User: The target is the transcriptional repressor NrdR from Actinomycetota.

Target sequence: MYCPFCHNEQSRVIDSRVIDSGTSIRRRRECAACKGRFTTIEKAVLSVVKRNGLAEPFSRDKLIRGVKRACQGRDVSDDALKKLAQEVEETVRSHGSSQVNANDIGLAILEPLRDLDEVAYLRFASVYKSFESADDFESEIRLMRRRDRDSF

Starting minibinder: QSVSEQLRERFNIIRRLKEEGDPENIEIIKELIEEIKDIGRENGYSEDSVSILEYFAEHIGVPDKLV

The predicted pose of the binder on its target:
């Protein structure tokens, strides 16, 4: 592996640690020539298949941006979004496949998002579940109205 | 006409206008979204529920943008 500082081809591993709940290996390396130290991360490949059939690499940053859009106007911190994205990635990777449909990622977001903010959850669910009729949407709204008005 | 029918009618119009892809439809879609919000308010929906209706109407036809 080329040193990022001097491009020497030889380095040695000083340390290896399993991180991200077992899904990644972080390695510390030292260049044989310049003695510069650098870190590498090894992950299993995960591809996301979109509705159009095209595939792209899984991205926590893209997931965070999509969920943050549903959180507009809500009191949800960036740290909460980072934790949610980590939890979703761990869930999706636990299924053991190198490919996942974008729809399955969206479904995996719903439960942790509901625990975080119910309004953001309902926004996301309405679009991502593709509420195909007003009946689907009306059912979710009626449930909210009952909770808002119940004194029991 | 029920609240459900009023909302469904407008969601379907928005879906068709977005499928056409004509930029002149943008102002028509904005007006329909305001109507949806007004329908919700007139029928006792909370502002949180109205914001969900608005968000859904804005994102009809573009779910891939979320992930």
């Amino acid at each position: 592996m080329y040193c990022p500082f001097c491009h020497n081809e030889q380095s040695r591993v000083i340390d290896s640690r399993v991180i991200d709940s077992g899904t990644s290996i972080r390695r510390r390396r030292e260049c044989a020539a310049c003695k510069g130290r650098f870190t590498t991360i090894e992950k299993a490949v995960l591809s996301v298949v979109k509705r159009n059939g095209l595939a792209e690499p899984f991205s926590r940053d893209k997931l965070i941006r999509g969920v943050k859009r549903a959180c507009q106007g809500r009191d949800v911190s960036d740290d909460a979004l980072k934790k949610l994205a980590q939890e979703v990635e761990e869930t999706v990777r636990s299924h053991g496949s190198s490919q996942v449909n974008a729809n399955d990622i969206g479904l995996a977001i719903l439960e942790p998002l509901r625990d975080l903010d119910e309004v953001a959850y309902l926004r996301f669910a309405s679009v991502y579940k593709s509420f195909e009729s007003a009946d689907d949407f009306e059912s979710e709204i009626r449930l909210m109205r009952r909770r808002d008005r119940d004194s029991f | 006409q029920s609240v459900s029918e009023q909302l469904r009618e407008r969601f379907n119009i928005i879906r068709r206008l977005k499928e056409e892809g004509d930029p002149e439809n943008i102002e028509i879609i904005k007006e329909l979204i305001e109507e949806i919000k007004d329908i919700g308010r007139e029928n006792g929906y909370s502002e949180d529920s109205v914001s969900i209706l608005e968000y859904f109407a804005e994102h009809i036809g573009v779910p891939d943008k979320l992930v």

All structures and outcomes here are computed predictions, not experimental measurements. What does the binder change V67→T do?

Expert: The mutant ranks about level with the start, which remains the running best. At the tip of the binder's tail, V67 touches target A102 and hydrogen-bonds through its backbone to K50. Threonine instead meets target I105 and hydrogen-bonds to Y128, apparently an even trade.

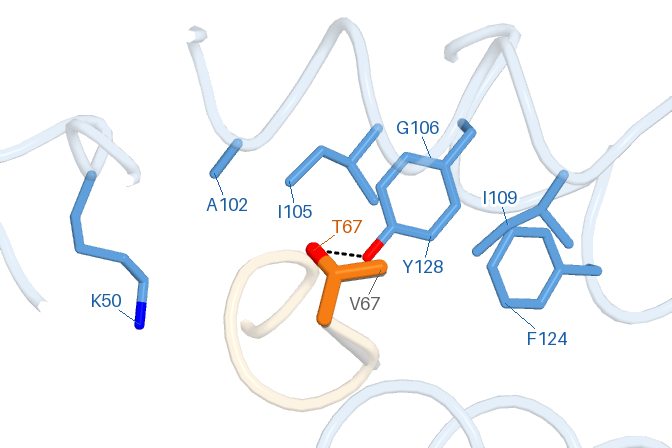
V67→T near target K50, A102, I105 and Y128, with the old side chain gray, the new one orange and target residues blue. The close-ups each come from a single predicted structure, whose polar contacts are dashed; some don't hold up in repeat predictions, and the text doesn't count them.

User: What about I52→F in helix 3?

Expert: It ranks worse. I52 nestles among target V119, L122, R123, F137 and M144. The mutant cannot be placed reliably, but a rigid ring may be too bulky for this largely nonpolar pocket.

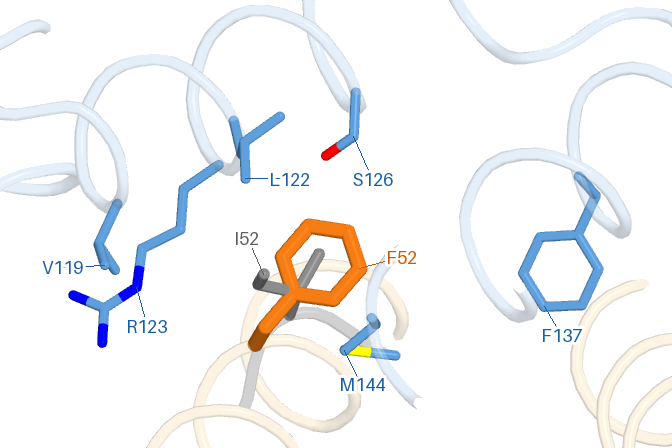
I52→F among target V119, L122, R123, F137 and M144.

User: And F11→R with H59→L?

Expert: The pair is expected to hurt. F11 in helix 1 only grazes target F137, while H59 in helix 3 rests against target V127. The mutant's binding mode is uncertain, and neither change can be singled out.

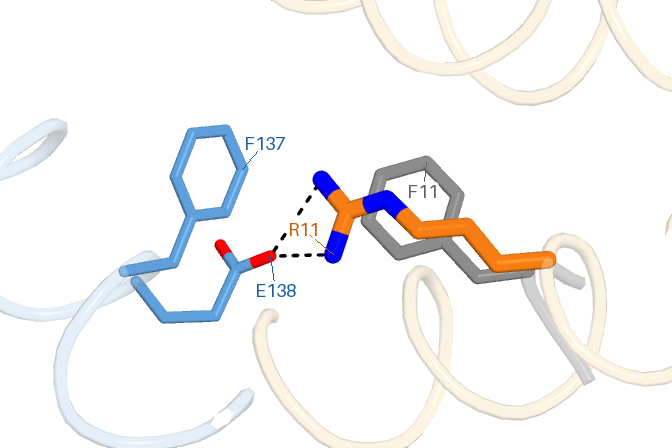
F11→R beside target F137 and E138.

User: How do Y55→Q and F56→T fare together?

Expert: They rank far worse. On helix 3, Y55 lies against target A70, R123 and V127, and F56 against target S126, F131 and F137. No dependable pose emerges, but replacing both rings with smaller polar groups probably sacrifices much of that packing.

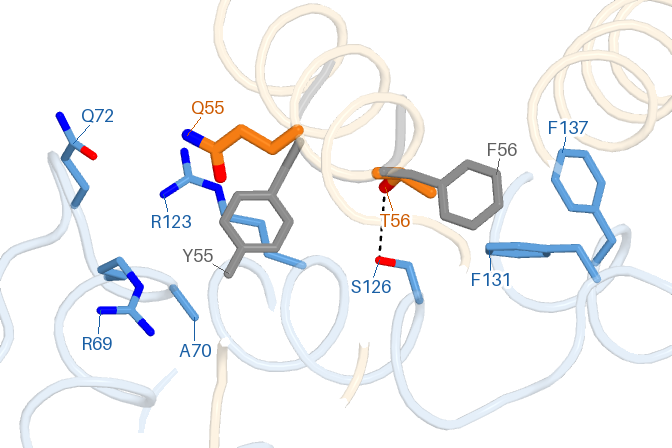
Y55→Q and F56→T with target A70, R123, S126, F131 and F137.

User: What happens with S51→Y?

Expert: This mutant ranks worse. S51, also in helix 3, hydrogen-bonds to target R123. Tyrosine plausibly puts its hydroxyl too far out to keep that bond, although its placement is unresolved.

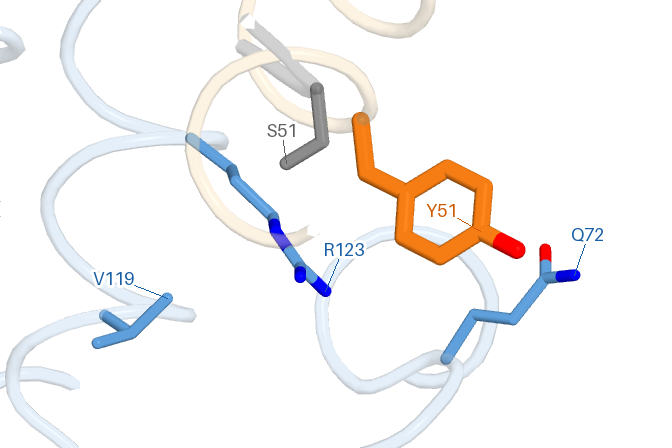
S51→Y near target Q72, V119 and R123.

User: And S51→D with H59→W?

Expert: That combination is also expected to hurt. It replaces the serine bonded to target R123 and the histidine touching target V127. Aspartate could in principle pair with arginine, but there is no trustworthy pose to show this or to apportion the loss.

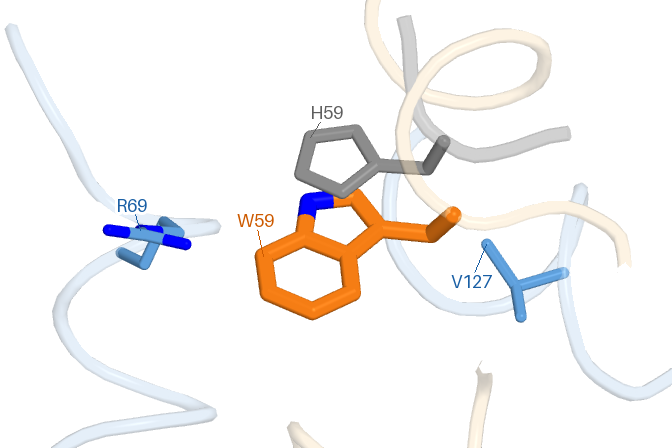
H59→W beside target R69 and V127.

User: What about Y55→D with V67→W?

Expert: It ranks far worse, and its new contacts are unclear. Aspartate puts a charge where a ring covered target A70, R123 and V127, while tryptophan adds bulk where valine met target A102. Either could be costly.

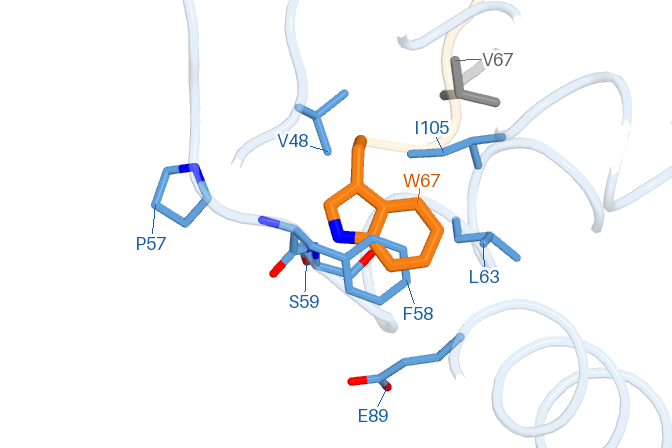
V67→W, with the mutant superimposed on the earlier design's pose, near target F58, L63 and I105.

User: Suppose F56→L comes with H59→L?

Expert: The mutant ranks worse. F56 contacts target S126, F131 and F137, and H59 contacts target V127. The leucines have no reliable placement, so the result only suggests that being nonpolar is not enough at one or both positions.

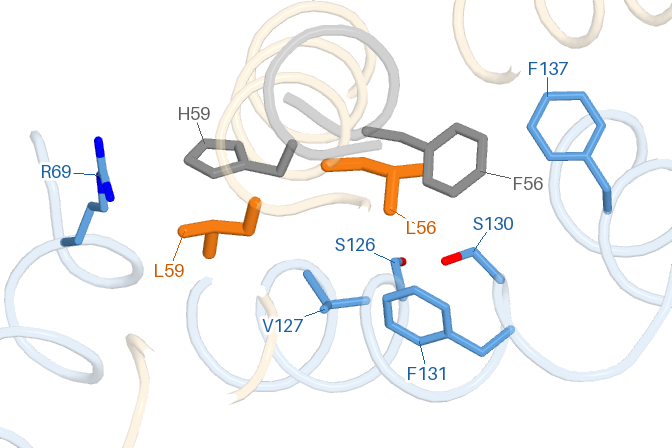
F56→L and H59→L with target S126, V127, F131 and F137.

User: What do R8→P and I52→F do together?

Expert: They are expected to hurt greatly, more than I52→F alone. R8 leans on target A134 from helix 1. Proline lacks the backbone hydrogen a helix needs and may distort it, though the complex is too uncertain to confirm this.

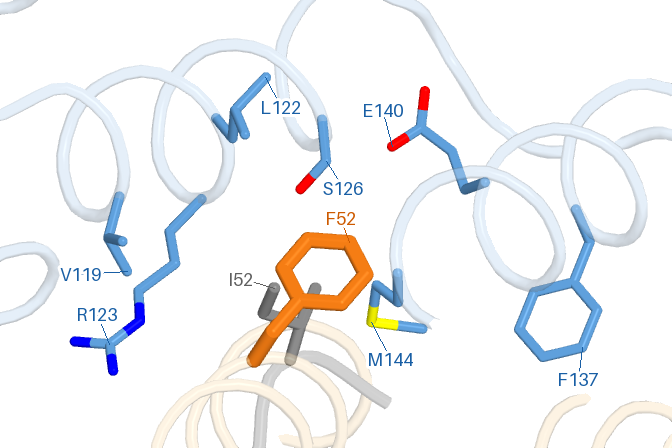
I52→F near target L122, R123, F137 and M144.

User: And R8→S with D48→E?

Expert: The ranking hardly moves, so the start stays the running best. Serine swaps packing against target A134 for a hydrogen bond to its backbone and contact with S133. In helix 3, glutamate keeps D48's contact with target V119 but loses the salt bridge to R74, suggesting that bridge is dispensable or compensated.

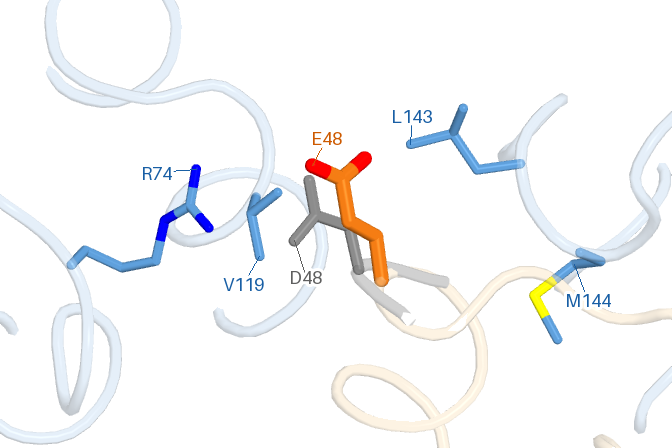
D48→E near target R74 and V119.

User: How does L53→F with Y55→V compare?

Expert: It ranks worse. In helix 3, position 53 shifts from target F137 to I141 and M144, while V55 keeps target R123 but loses A70 and V127. Binder F56 also leaves target F137. New contacts from binder L7, G44 and S46 apparently fail to compensate.

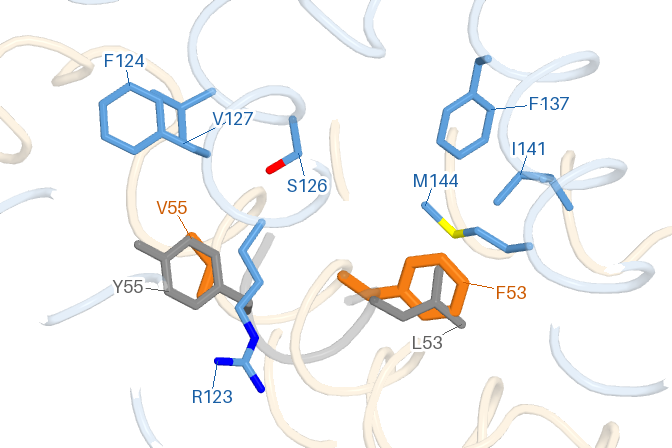
L53→F and Y55→V with target R123, V127, F137, I141 and M144.

User: What about R15→H with S51→Q?

Expert: These are expected to hurt. R15 in helix 1 merely brushes target E132, whereas S51 bonds to target R123. That makes the longer glutamine the likelier cause, but the changes are not separated and the pose is unsettled.

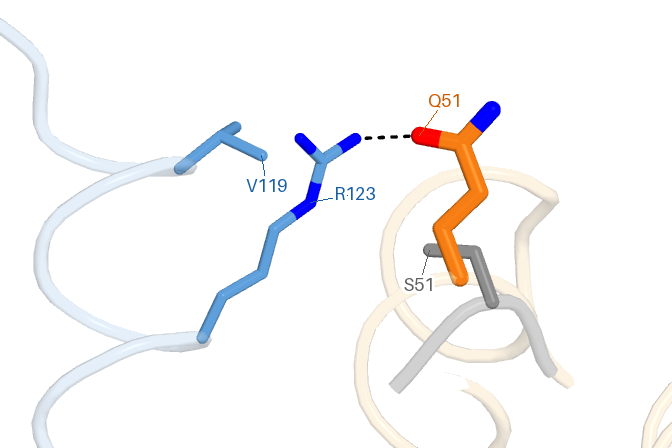
S51→Q beside target V119 and R123.

User: And F56→R alone?

Expert: It ranks better and becomes the running best. Arginine gives up target F131, keeps S126 and F137, and adds a hydrogen bond to the S126 backbone. Its long stem seems to preserve packing while its tip reaches a polar partner. Elsewhere, binder L7 gains target I141 and binder S49 bonds to target D148, while binder P63 loses target R51.

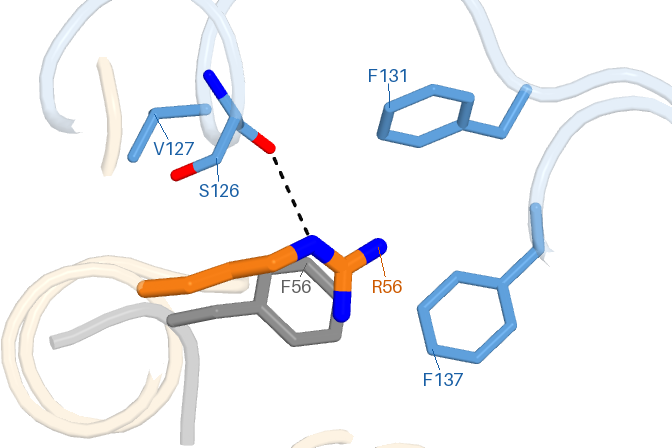
F56→R with target S126, F131 and F137.

User: With R56 carried forward, what does Y55→V do?

Expert: It ranks far worse. Valine again holds only target R123, losing A70 and V127, and a new salt bridge between binder E58 and target R69 does not rescue it. The short side chain probably cannot span the surface that the ring covers.

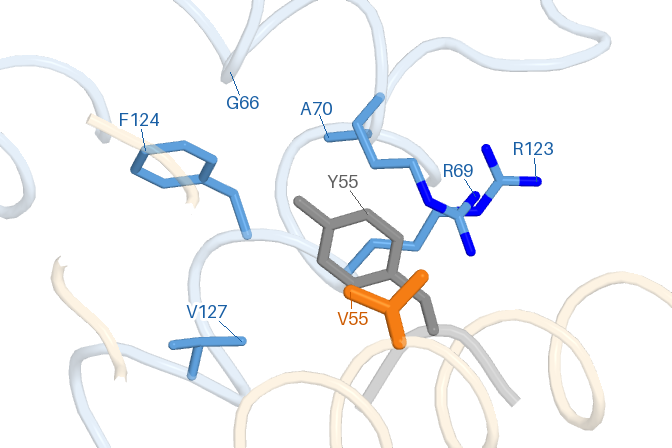
Y55→V near target A70, R123 and V127.

User: What about E42→Q with Y55→F?

Expert: The pair is expected to help, and both join the running best. F55 keeps target A70, R123 and V127 and adds R69, so the hydroxyl appears unnecessary. In the binder's tail, P63, L66 and V67 gain target R51, G66 and Y128 respectively, though V67 leaves A102. Position 42 in helix 2 has no lasting target contact either way, which points toward F55 without isolating it.

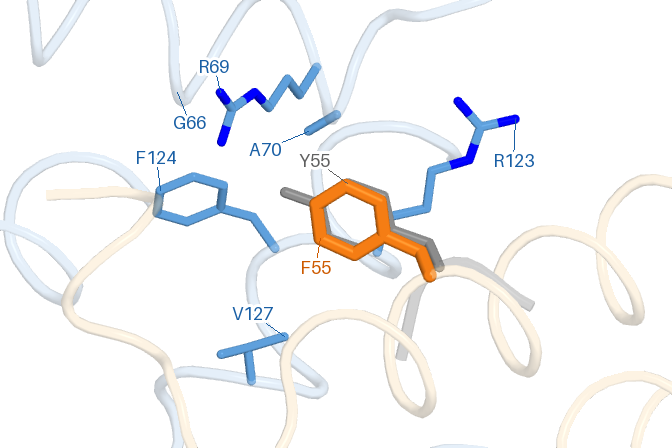
Y55→F among target R69, A70, R123 and V127.

User: And D48→I with H59→Y?

Expert: This mutant ranks better and takes over as the running best. I48 forfeits the salt bridge to target R74 but stays against V119, a natural partner for a nonpolar side chain. Y59 retains target V127 and adds a hydrogen bond to R69. Binder F55 also gains target F124, and V67 regains target A102, while L66 loses target V127. Either change could supply the benefit.

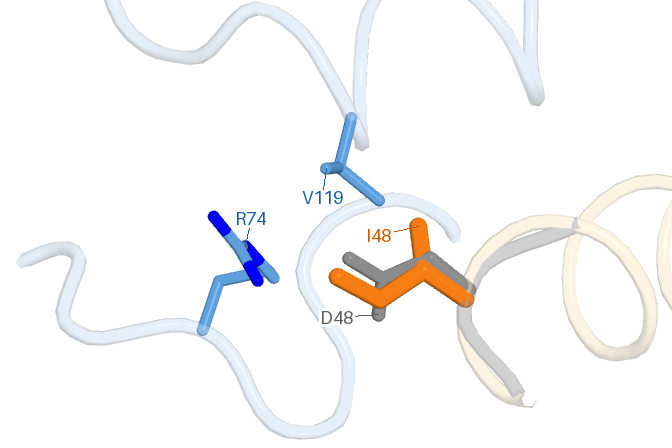
D48→I beside target R74 and V119.

User: What does L66→Q do in the tail?

Expert: It is expected to hurt badly. L66 sits against target G66 and F124, whereas glutamine only skims K50, K62 and Y128. The bond from binder Y59 to target R69 also disappears, as does R56's packing against target S126 and P63's against target R51. Leucine may be a hydrophobic anchor that steadies the surrounding interface.

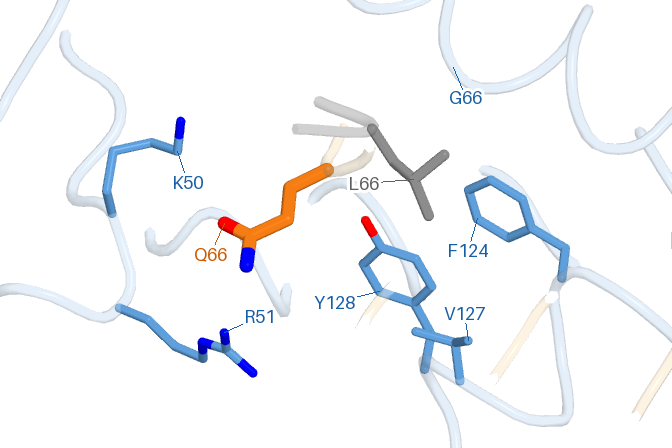
L66→Q near target K50, G66, F124 and Y128.

User: And L66→E with V67→A?

Expert: They rank far worse. Glutamate finds no stable partner, and alanine meets target K62 and L63 in place of valine's A102, I105, F124 and Y128. Binder F55, R56 and Y59 lose interactions too. The tail seems to slip from its nonpolar patch, though each change's share is unknown.

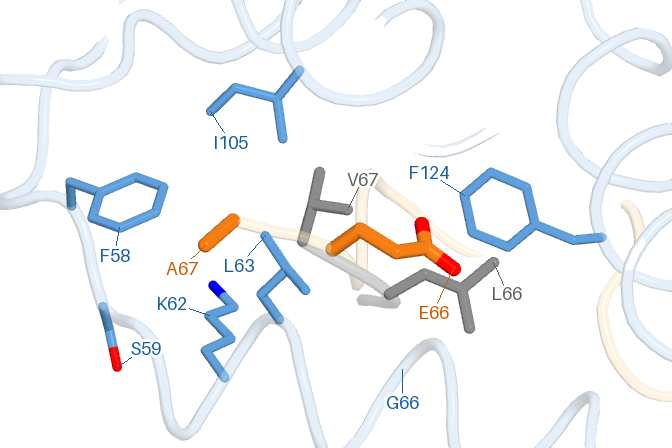
L66→E and V67→A with target K62, L63, G66, I105 and F124.

User: How about Y45→W with S51→Y?

Expert: It ranks worse and is not kept. In the loop before helix 3, W45 retains target I141 and R145 and adds M144, but Y51 loses the hydrogen bond to target R123 and scarcely reaches it. Since S51→Y alone also hurts in the starting design, it is the likelier cause.

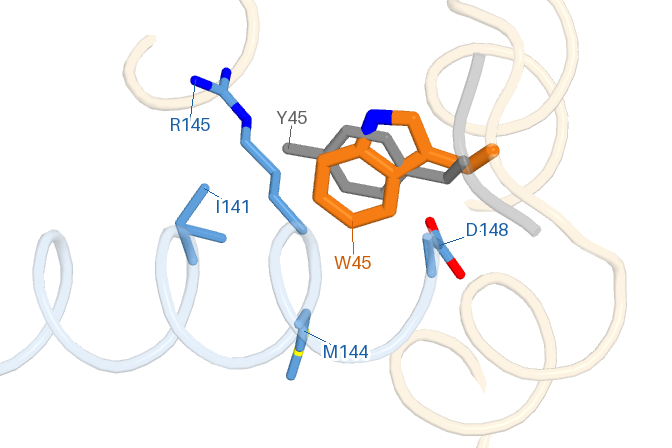
Y45→W near target I141, M144 and R145.

User: Which design is best overall?

Expert: The one carrying E42→Q, D48→I, Y55→F, F56→R and H59→Y, which ranks far better than the start and has a confidently predicted interface.

Final sequence: QSVSEQLRERFNIIRRLKEEGDPENIEIIKELIEEIKDIGRQNGYSEISVSILEFRAEYIGVPDKLV

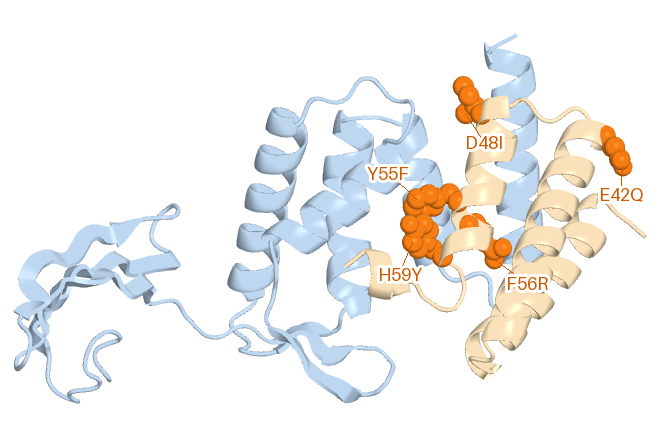
The final complex, with the target pale blue, the binder pale orange and side chains that differ from the start as orange spheres.

User: What does this target want from a binder?

Expert: The predictions favor an interface carried by helix 3 and the tail. Along the helix, they favor a small serine at 51 bonding to target R123, isoleucine at 52 against target L122 and M144, an aromatic ring at 55 spanning target A70 and V127, and arginine at 56 reaching the backbone of target S126. Isoleucine at 48 and tyrosine at 59 are supported as a pair. In the tail, they favor leucine at 66 against target G66 and F124, while 67 accepts valine or, in the starting design, threonine.

They argue against larger residues at 51, phenylalanine at 52, and especially losing the ring at 55 or making 66 polar. Proline in helix 1 also looks unfavorable, although it appears only alongside another change.